Interviewer: The target is the molybdopterin synthase sulfur carrier subunit from Burkholderiales.

Its sequence is: MSGATIKVLYFARVAELVGKRTEDWPLAETVTGAQLLAALAARYPQLEPAERLKLAVNQTHVKVGASVRPGDEVAVFEPVTGG

The starting minibinder is: PKVTIWDQGGLTLELSGTDYDEIKREIEEQLKNRPYPEIHIDKNGNIDVILDESEDYEEDFLLARIER

This is the structural model for those sequences.
Amino acid sequence: MSGATIKVLYFARVAELVGKRTEDWPLAETVTGAQLLAALAARYPQLEPAERLKLAVNQTHVKVGASVRPGDEVAVFEPVTGG
Amino acid sequence: PKVTIWDQGGLTLELSGTDYDEIKREIEEQLKNRPYPEIHIDKNGNIDVILDESEDYEEDFLLARIER
């Protein structure tokens, strides 16, 4: 609509590492979740390695091979296993 | 407070409170017996909850966000 973007929601520790809770991220074409996570880690190096991040797209927990399209809402978070 | 819940499978978070303190207590009470809840509260009081109780993203999960 008003330029091709997605809304990225950074959850919990990811939000601390990025320094923001949400961001309108430019995205003109469909990418995979893995591609998006790699792009986020390139912008915010403290998210490396990107392979440890998980995502949900439009309120659905998805594999990193799933598509992310302009207009999507994407939550990014770390797995909570470990303690 | 604005409440957003993303859930999948059988995980739920039943929040009936209307003010922040009630909602926070409900979260803490409902999660106290879960094995690996993450409840993260930022410097402004916003709460993020992550329940991802499997290694497989096709299983139960829940994300919640309470914005103060």

Designer: Every structure and binding outcome here is computed, not measured.

Interviewer: In the first round, does the binder attach to the target better after D42W?

Designer: No, it is predicted to attach far less well. Binder Asp42, on the second strand, forms a salt bridge with target Arg21. Tryptophan removes the charge and adds bulk, which probably explains why no reliable bound arrangement emerges. The starting design remains the template, the best design so far, on which each new edit is made.

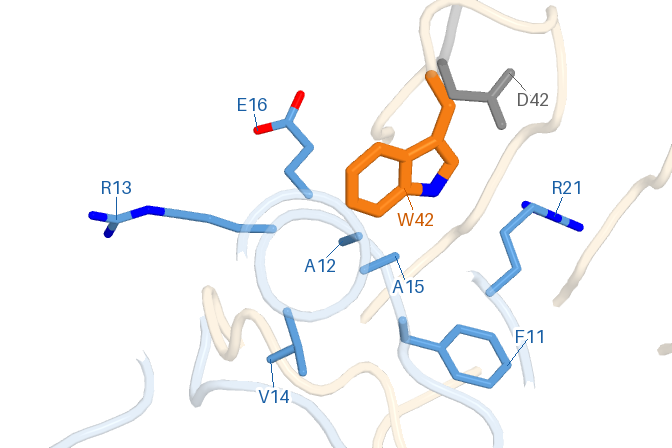
D42W laid onto the earlier pose near target Ala12, Glu16 and Arg21, with the old side chain gray, the new one orange and target residues blue. These views use one predicted model apiece and draw its polar contacts as dashes; some don't hold up in repeat predictions, and the text doesn't count them.

Interviewer: With D42F and D48L, is binding tightened or loosened?

Designer: Greatly loosened, by the look of the prediction. Both binder aspartates pair with target Arg21, and Asp48 also rests against target Phe11 and Ala12, hydrogen bonding to the latter's backbone. Hydrophobic side chains can supply none of those polar bonds, and the variant has no dependable placement. I can't divide the loss between the edits.

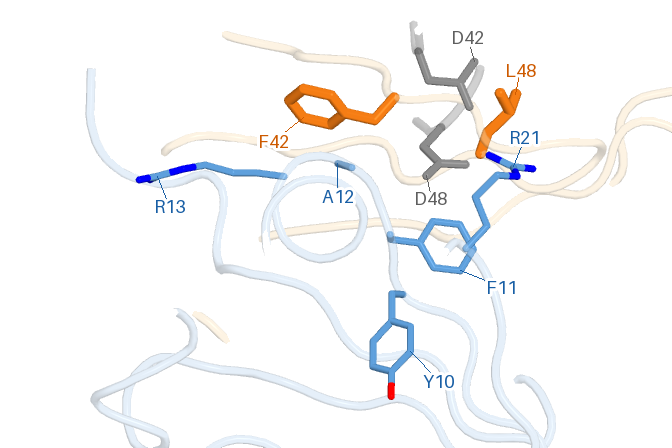
D42F and D48L laid onto the earlier pose, beside target Phe11, Ala12 and Arg21.

Interviewer: Imagine a binder that differs from the template only by D7K. How does its affinity compare?

Designer: Predicted affinity is roughly unchanged. Either residue in this binder loop only grazes target Gln59, so reversing the charge seems to have little to act on. The edit isn't kept.

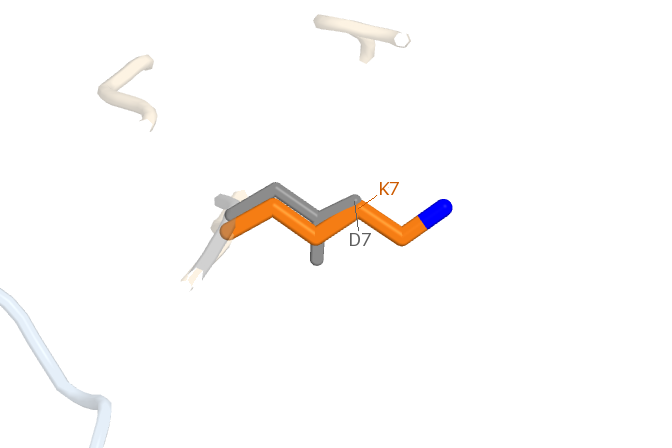
D7K, with no target residue close enough to be drawn.

Interviewer: Is binding lost with Y57W and L63H?

Designer: Yes, predicted binding declines. Binder Tyr57 lies against target His61, Val62 and Lys63, whereas tryptophan finds no lasting partner. Binder Leu63 touches target Phe11 and Phe77, but the more polar histidine keeps only Phe11. Elsewhere, binder Trp6 trades target Ala56 and Glu73 for Phe11, and binder Phe61 also leaves Ala56. Thinner packing from either edit could be responsible.

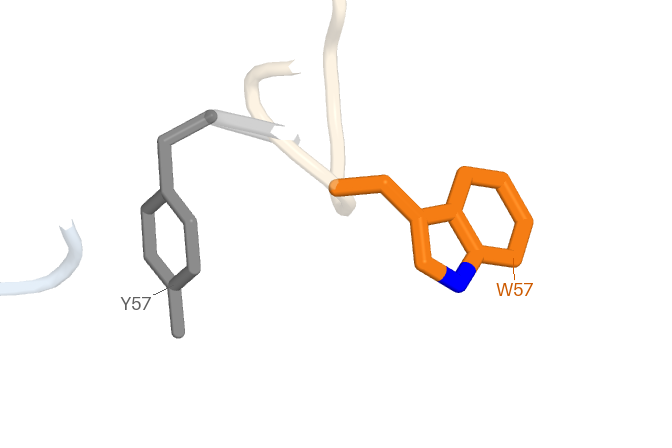
Y57W, with the old binder laid onto the new pose and no target residue near enough to draw.

Interviewer: Is the variant with W6H and D42W predicted to strengthen or weaken binding?

Designer: To weaken it sharply, leaving no trustworthy pose. Binder Trp6 spreads across target Ala56, Gln59, Glu73, Val74 and Ala75, a surface histidine would likely cover less fully. But D42W is already very damaging alone, so this round says little about position 6.

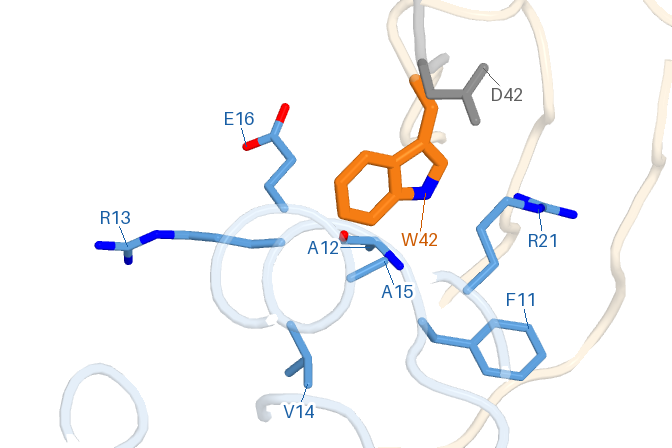
D42W laid onto the earlier pose, near target Phe11, Glu16 and Arg21.

Interviewer: Were the binder to carry Y36E, how would it fare?

Designer: Likely on par with the template, according to the prediction. Binder Tyr36 leans on target Val80, while glutamate makes no lasting contact. That packing seems dispensable here, perhaps because binder Glu38 and Ile50 also cover Val80. The template keeps its tyrosine.

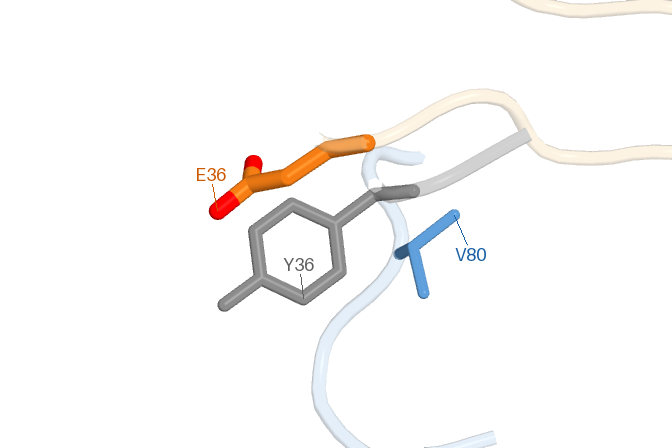
Y36E beside target Val80.

Interviewer: After F61K and L63N, does the binder attach better?

Designer: No, it is predicted to attach far less well, with no convincing pose. On the binder's fourth strand, Phe61 covers target Ala56 and His61, and Leu63 covers target Phe11 and Phe77. Lysine and asparagine prefer water, so they probably suit this largely hydrophobic face poorly.

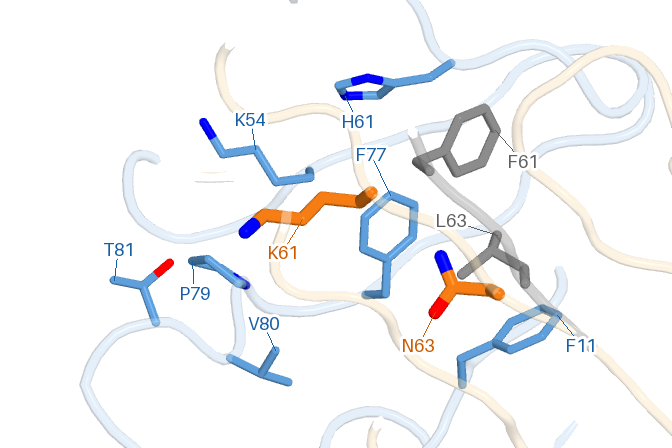
F61K and L63N near target Phe11, His61 and Phe77.

Interviewer: Do F61Y and A64E tighten or loosen binding?

Designer: They loosen predicted binding greatly, and the binder's placement becomes uncertain. Tyrosine adds a hydroxyl to the ring that meets target Ala56 and His61, while glutamate puts a charge where binder Ala64 just brushes target Phe11. Burying either polar group without a partner could be costly, but the round doesn't separate them.

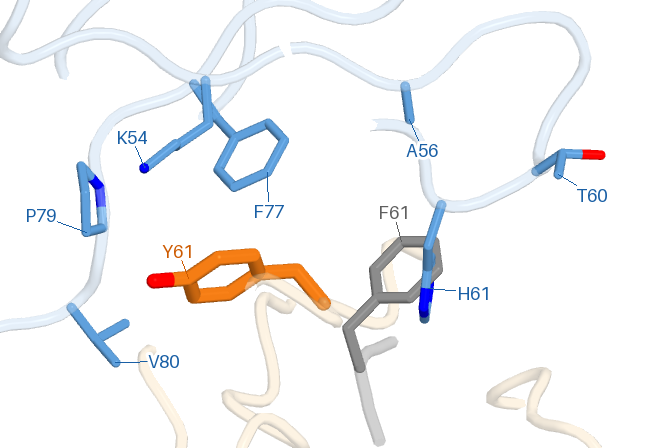
F61Y near target Ala56, His61 and Phe77.

Interviewer: Picture the template with only H40D and D60T added. How does its affinity compare?

Designer: Predicted affinity is higher, so this becomes the template. Binder His40 touches target Ala12 and hydrogen bonds to target Glu16, while aspartate keeps only Ala12. Binder position 60 has no stable contact before or after. Binder Ile50 gains target Phe11, but binder Gln8 loses its bond to target His61, and binder Tyr57 leaves target His61 and Lys63. These contacts don't readily explain the gain or assign it to either edit.

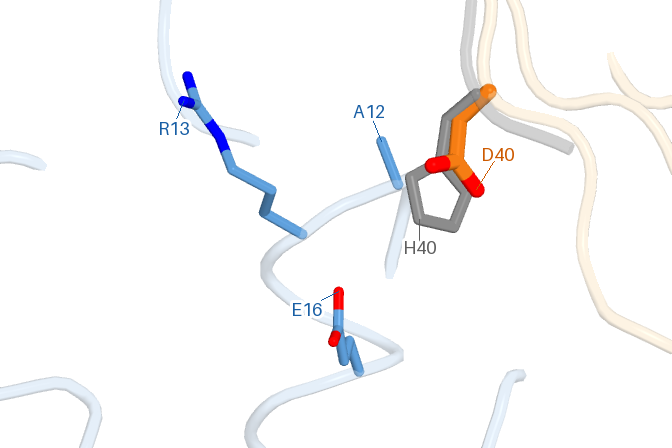
H40D beside target Ala12, Arg13 and Glu16.

Interviewer: Is binding lost with Y57P?

Designer: Yes, it declines in the prediction. Binder Tyr57 has no settled contact in this template, yet proline reaches target His61, Val62 and Lys63, and binder Asp52 gains packing against target Lys54. Those added contacts don't account for a loss. Proline's rigid backbone may strain the loop.

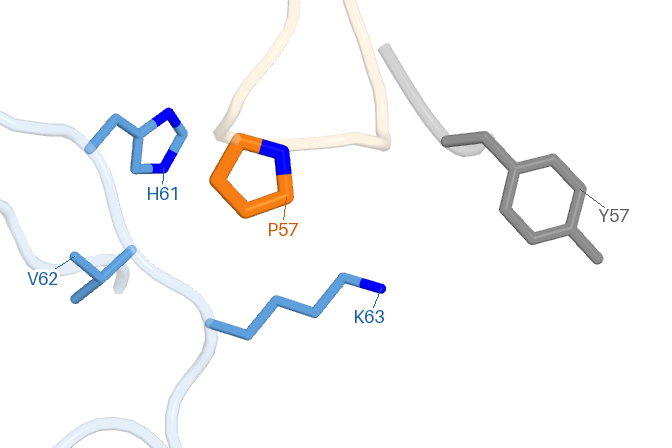
Y57P near target His61, Val62 and Lys63, with the old binder laid onto the new pose.

Interviewer: Is P37S predicted to strengthen or weaken binding?

Designer: To weaken it. Binder Pro37 makes no persistent contact, serine skims target Val80, and binder Gln8 regains its bond to the backbone of target His61. Nothing there explains the decline, though proline might help hold the second strand in shape.

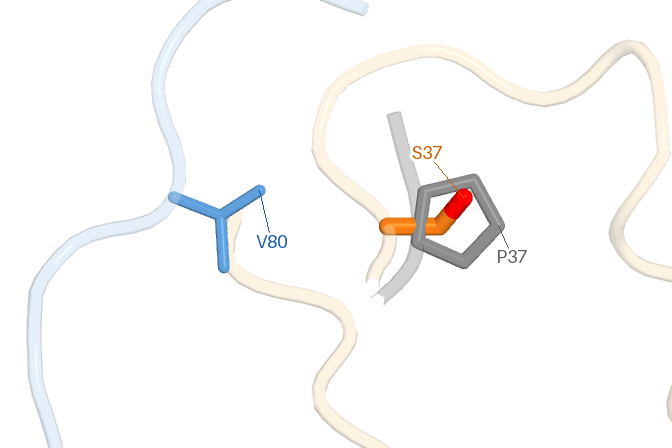
P37S beside target Val80.

Interviewer: How would a binder carrying E38R and Y57P fare?

Designer: Worse than the template, the prediction suggests. Binder Glu38 rests on target Val80, while arginine instead forms a salt bridge with target Glu78. The proline again meets target His61, Val62 and Lys63, and binder Ile50 loses target Phe11. Since Y57P is unfavorable alone, the arginine need not be at fault.

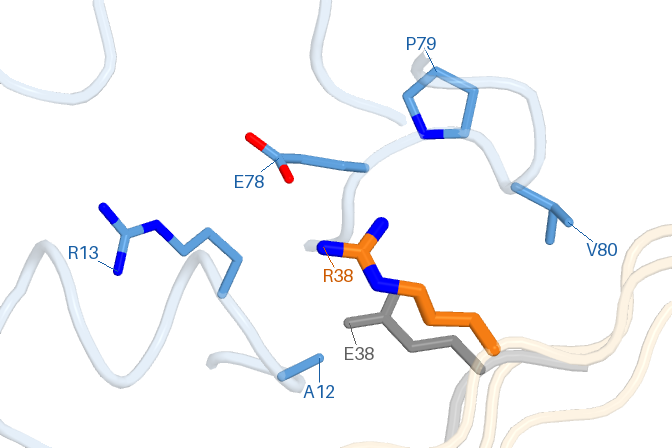
E38R near target Glu78, Pro79 and Val80.

Interviewer: Does the binder attach better after E67W?

Designer: No, it is predicted to attach less well. Binder Glu67 sits at the fringe of target Arg21, and tryptophan finds no regular contact. Opposite charges attract even without close packing, so the glutamate may contribute more than its light touch suggests.

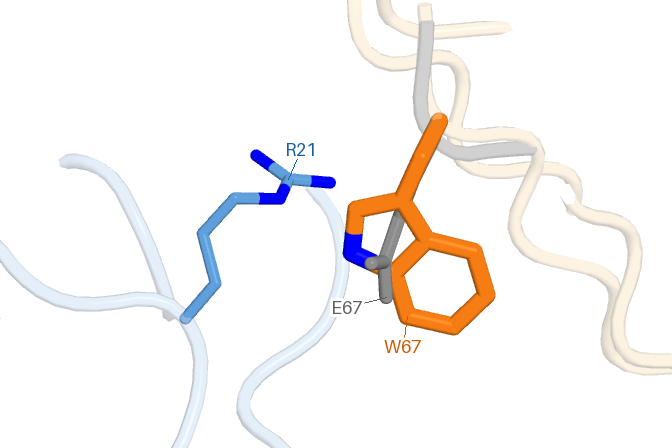
E67W beside target Arg21.

Interviewer: With D52Q, is binding tightened or loosened?

Designer: Tightened, going by the prediction, and the edit joins the template. Binder Asp52, on the third strand, forms a salt bridge with target Lys54. The longer, neutral glutamine instead lies against target Val80 and Thr81, hydrogen bonding to both backbones and to the threonine side chain. An amide can both donate and accept hydrogen bonds, which plausibly suits this tail of the target.

The pose shifts too. Binder Tyr57 gains target Pro79, binder Thr60 gains target Phe77, and binder Trp6 exchanges target Ala56 and Glu73 for Phe11. Binder Asp48 gives up its salt bridge with target Arg21.

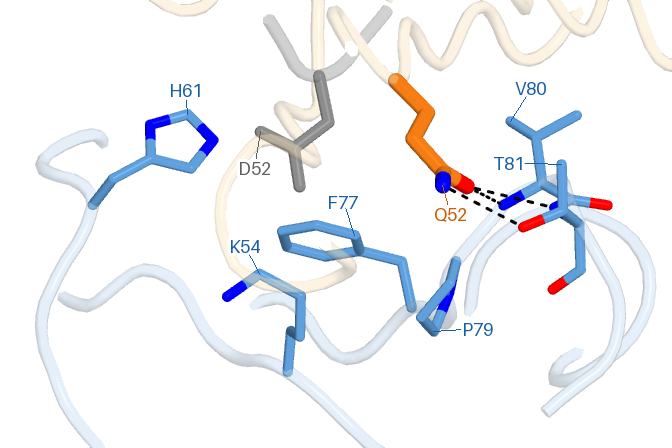
D52Q among target Lys54, Val80 and Thr81.

Interviewer: Suppose the only difference from this template is Y57L. How does affinity compare?

Designer: Predicted affinity is far lower. Binder Tyr57 now lies along target Pro79, Thr81, Gly82 and Gly83, hydrogen bonding to the Gly82 backbone. Leucine, with neither ring nor hydroxyl, holds none of these. Binder Gln52 also loses part of its hold on target Thr81, and binder Thr60 leaves target Phe77. Binder Ile50 and Phe61 pick up Phe77, and binder Asp48 recovers its salt bridge, but that apparently can't offset a looser grip on the tail.

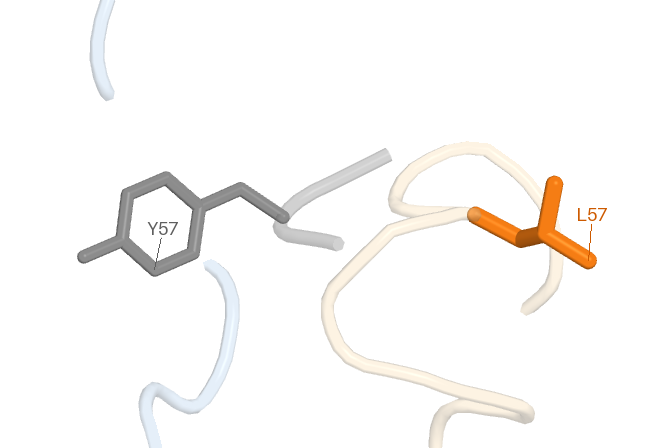
Y57L, with the old binder laid onto the new pose and no target residue near enough to draw.

Interviewer: Is binding lost with I5Y and L62T?

Designer: Yes, predicted binding falls steeply. The backbone of binder Ile5 hydrogen bonds to target Gln59, which tyrosine hardly reaches. Binder Leu62 nestles against target Phe11 and Phe77 and makes a backbone bond to target His61, all lost with the smaller, polar threonine. Binder Gln52 also loses its bonds to target Thr81. Despite gains elsewhere, such as binder Tyr36 meeting target Gly82, the pair seems to unseat the binder's strands.

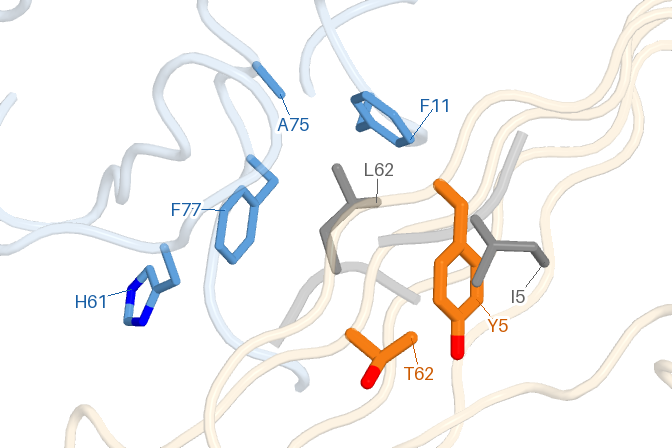
I5Y and L62T near target Phe11, His61, Ala75 and Phe77.

Interviewer: Is R65I predicted to strengthen or weaken binding?

Designer: To weaken it severely, with no reliable pose left. Binder Arg65 lies against target Phe11 and Arg21 and hydrogen bonds to the backbones of target Tyr10 and Arg21. Isoleucine's side chain can't make those bonds, which appear to outweigh any repulsion between the two arginines.

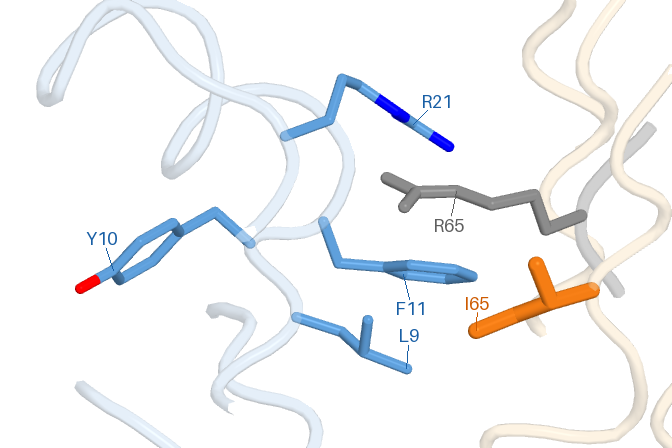
R65I near target Tyr10, Phe11 and Arg21.

Interviewer: Were the binder to carry R65P and E67V, how would it fare?

Designer: Far worse than the template, by prediction, and without a clear placement. Proline removes the same arginine bonds and tends to disrupt strands. Valine removes the salt bridge that binder Glu67 now makes with target Arg21. Losing binder Arg65 may be enough, so valine's share is unknown.

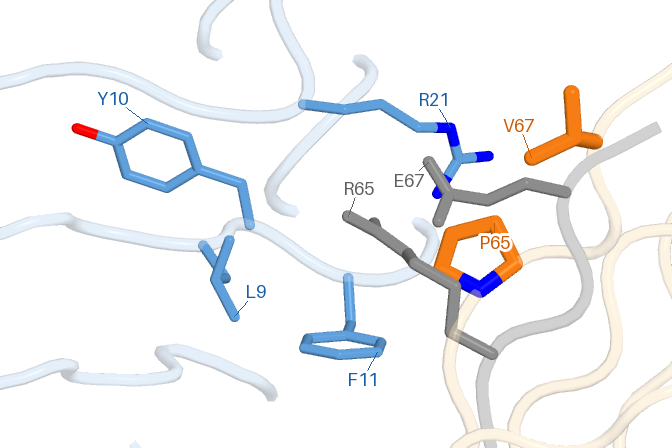
R65P and E67V near target Leu9, Tyr10, Phe11 and Arg21.

Interviewer: After D7K and E38R, does the binder attach better?

Designer: Yes, it is predicted to attach better, and both edits are kept. Binder position 7 still only brushes target Gln59 and His61, and binder position 38 still rests on target Val80, so the contacts leave the gain unexplained. Replacing two negative charges with positive ones may improve the overall electrostatics. D7K alone is neutral on the starting design, but neither edit is isolated on this template.

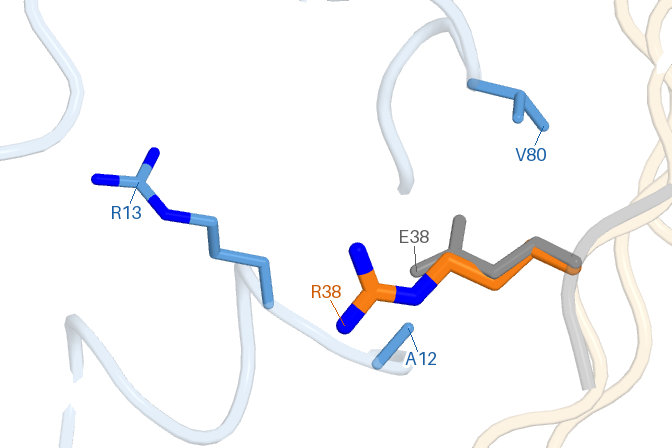
E38R near target Ala12, Arg13 and Val80.

Interviewer: Which design comes out best overall?

Designer: The one carrying D7K, E38R, H40D, D52Q and D60T. It is predicted to bind far better than the start, with a confidently modelled interface.

Its sequence is: PKVTIWKQGGLTLELSGTDYDEIKREIEEQLKNRPYPRIDIDKNGNIDVILQESEDYEETFLLARIER

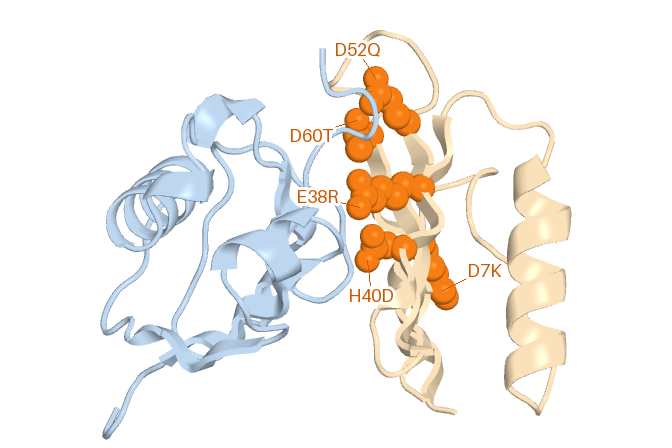
The whole final complex, with the target pale blue, the binder pale orange and side chains that differ from the start as orange spheres.

Interviewer: What does this target want from a binder?

Designer: The predictions favor hydrophobic cover for target Phe11 and Phe77, with polar bonds around it. In the final pose, binder Trp6 covers Phe11, Leu62 covers both rings, and Phe61 meets neighboring target His61. Around target Tyr10, Ala12 and Arg21, they favor binder Asp42 for its salt bridge, Arg65 and probably Asp48 for bonds to the target's backbone, and Glu67 nearby. Along the target's tail, from Pro79 to Gly83, they favor an amide at binder position 52 and tyrosine at 57.

They disfavor hydrophobic replacements at binder positions 42, 65 and 67, leucine or proline at 57, and serine in place of Pro37. More polar side chains at binder positions 61 to 64 also look best avoided, although that evidence comes entirely from paired edits.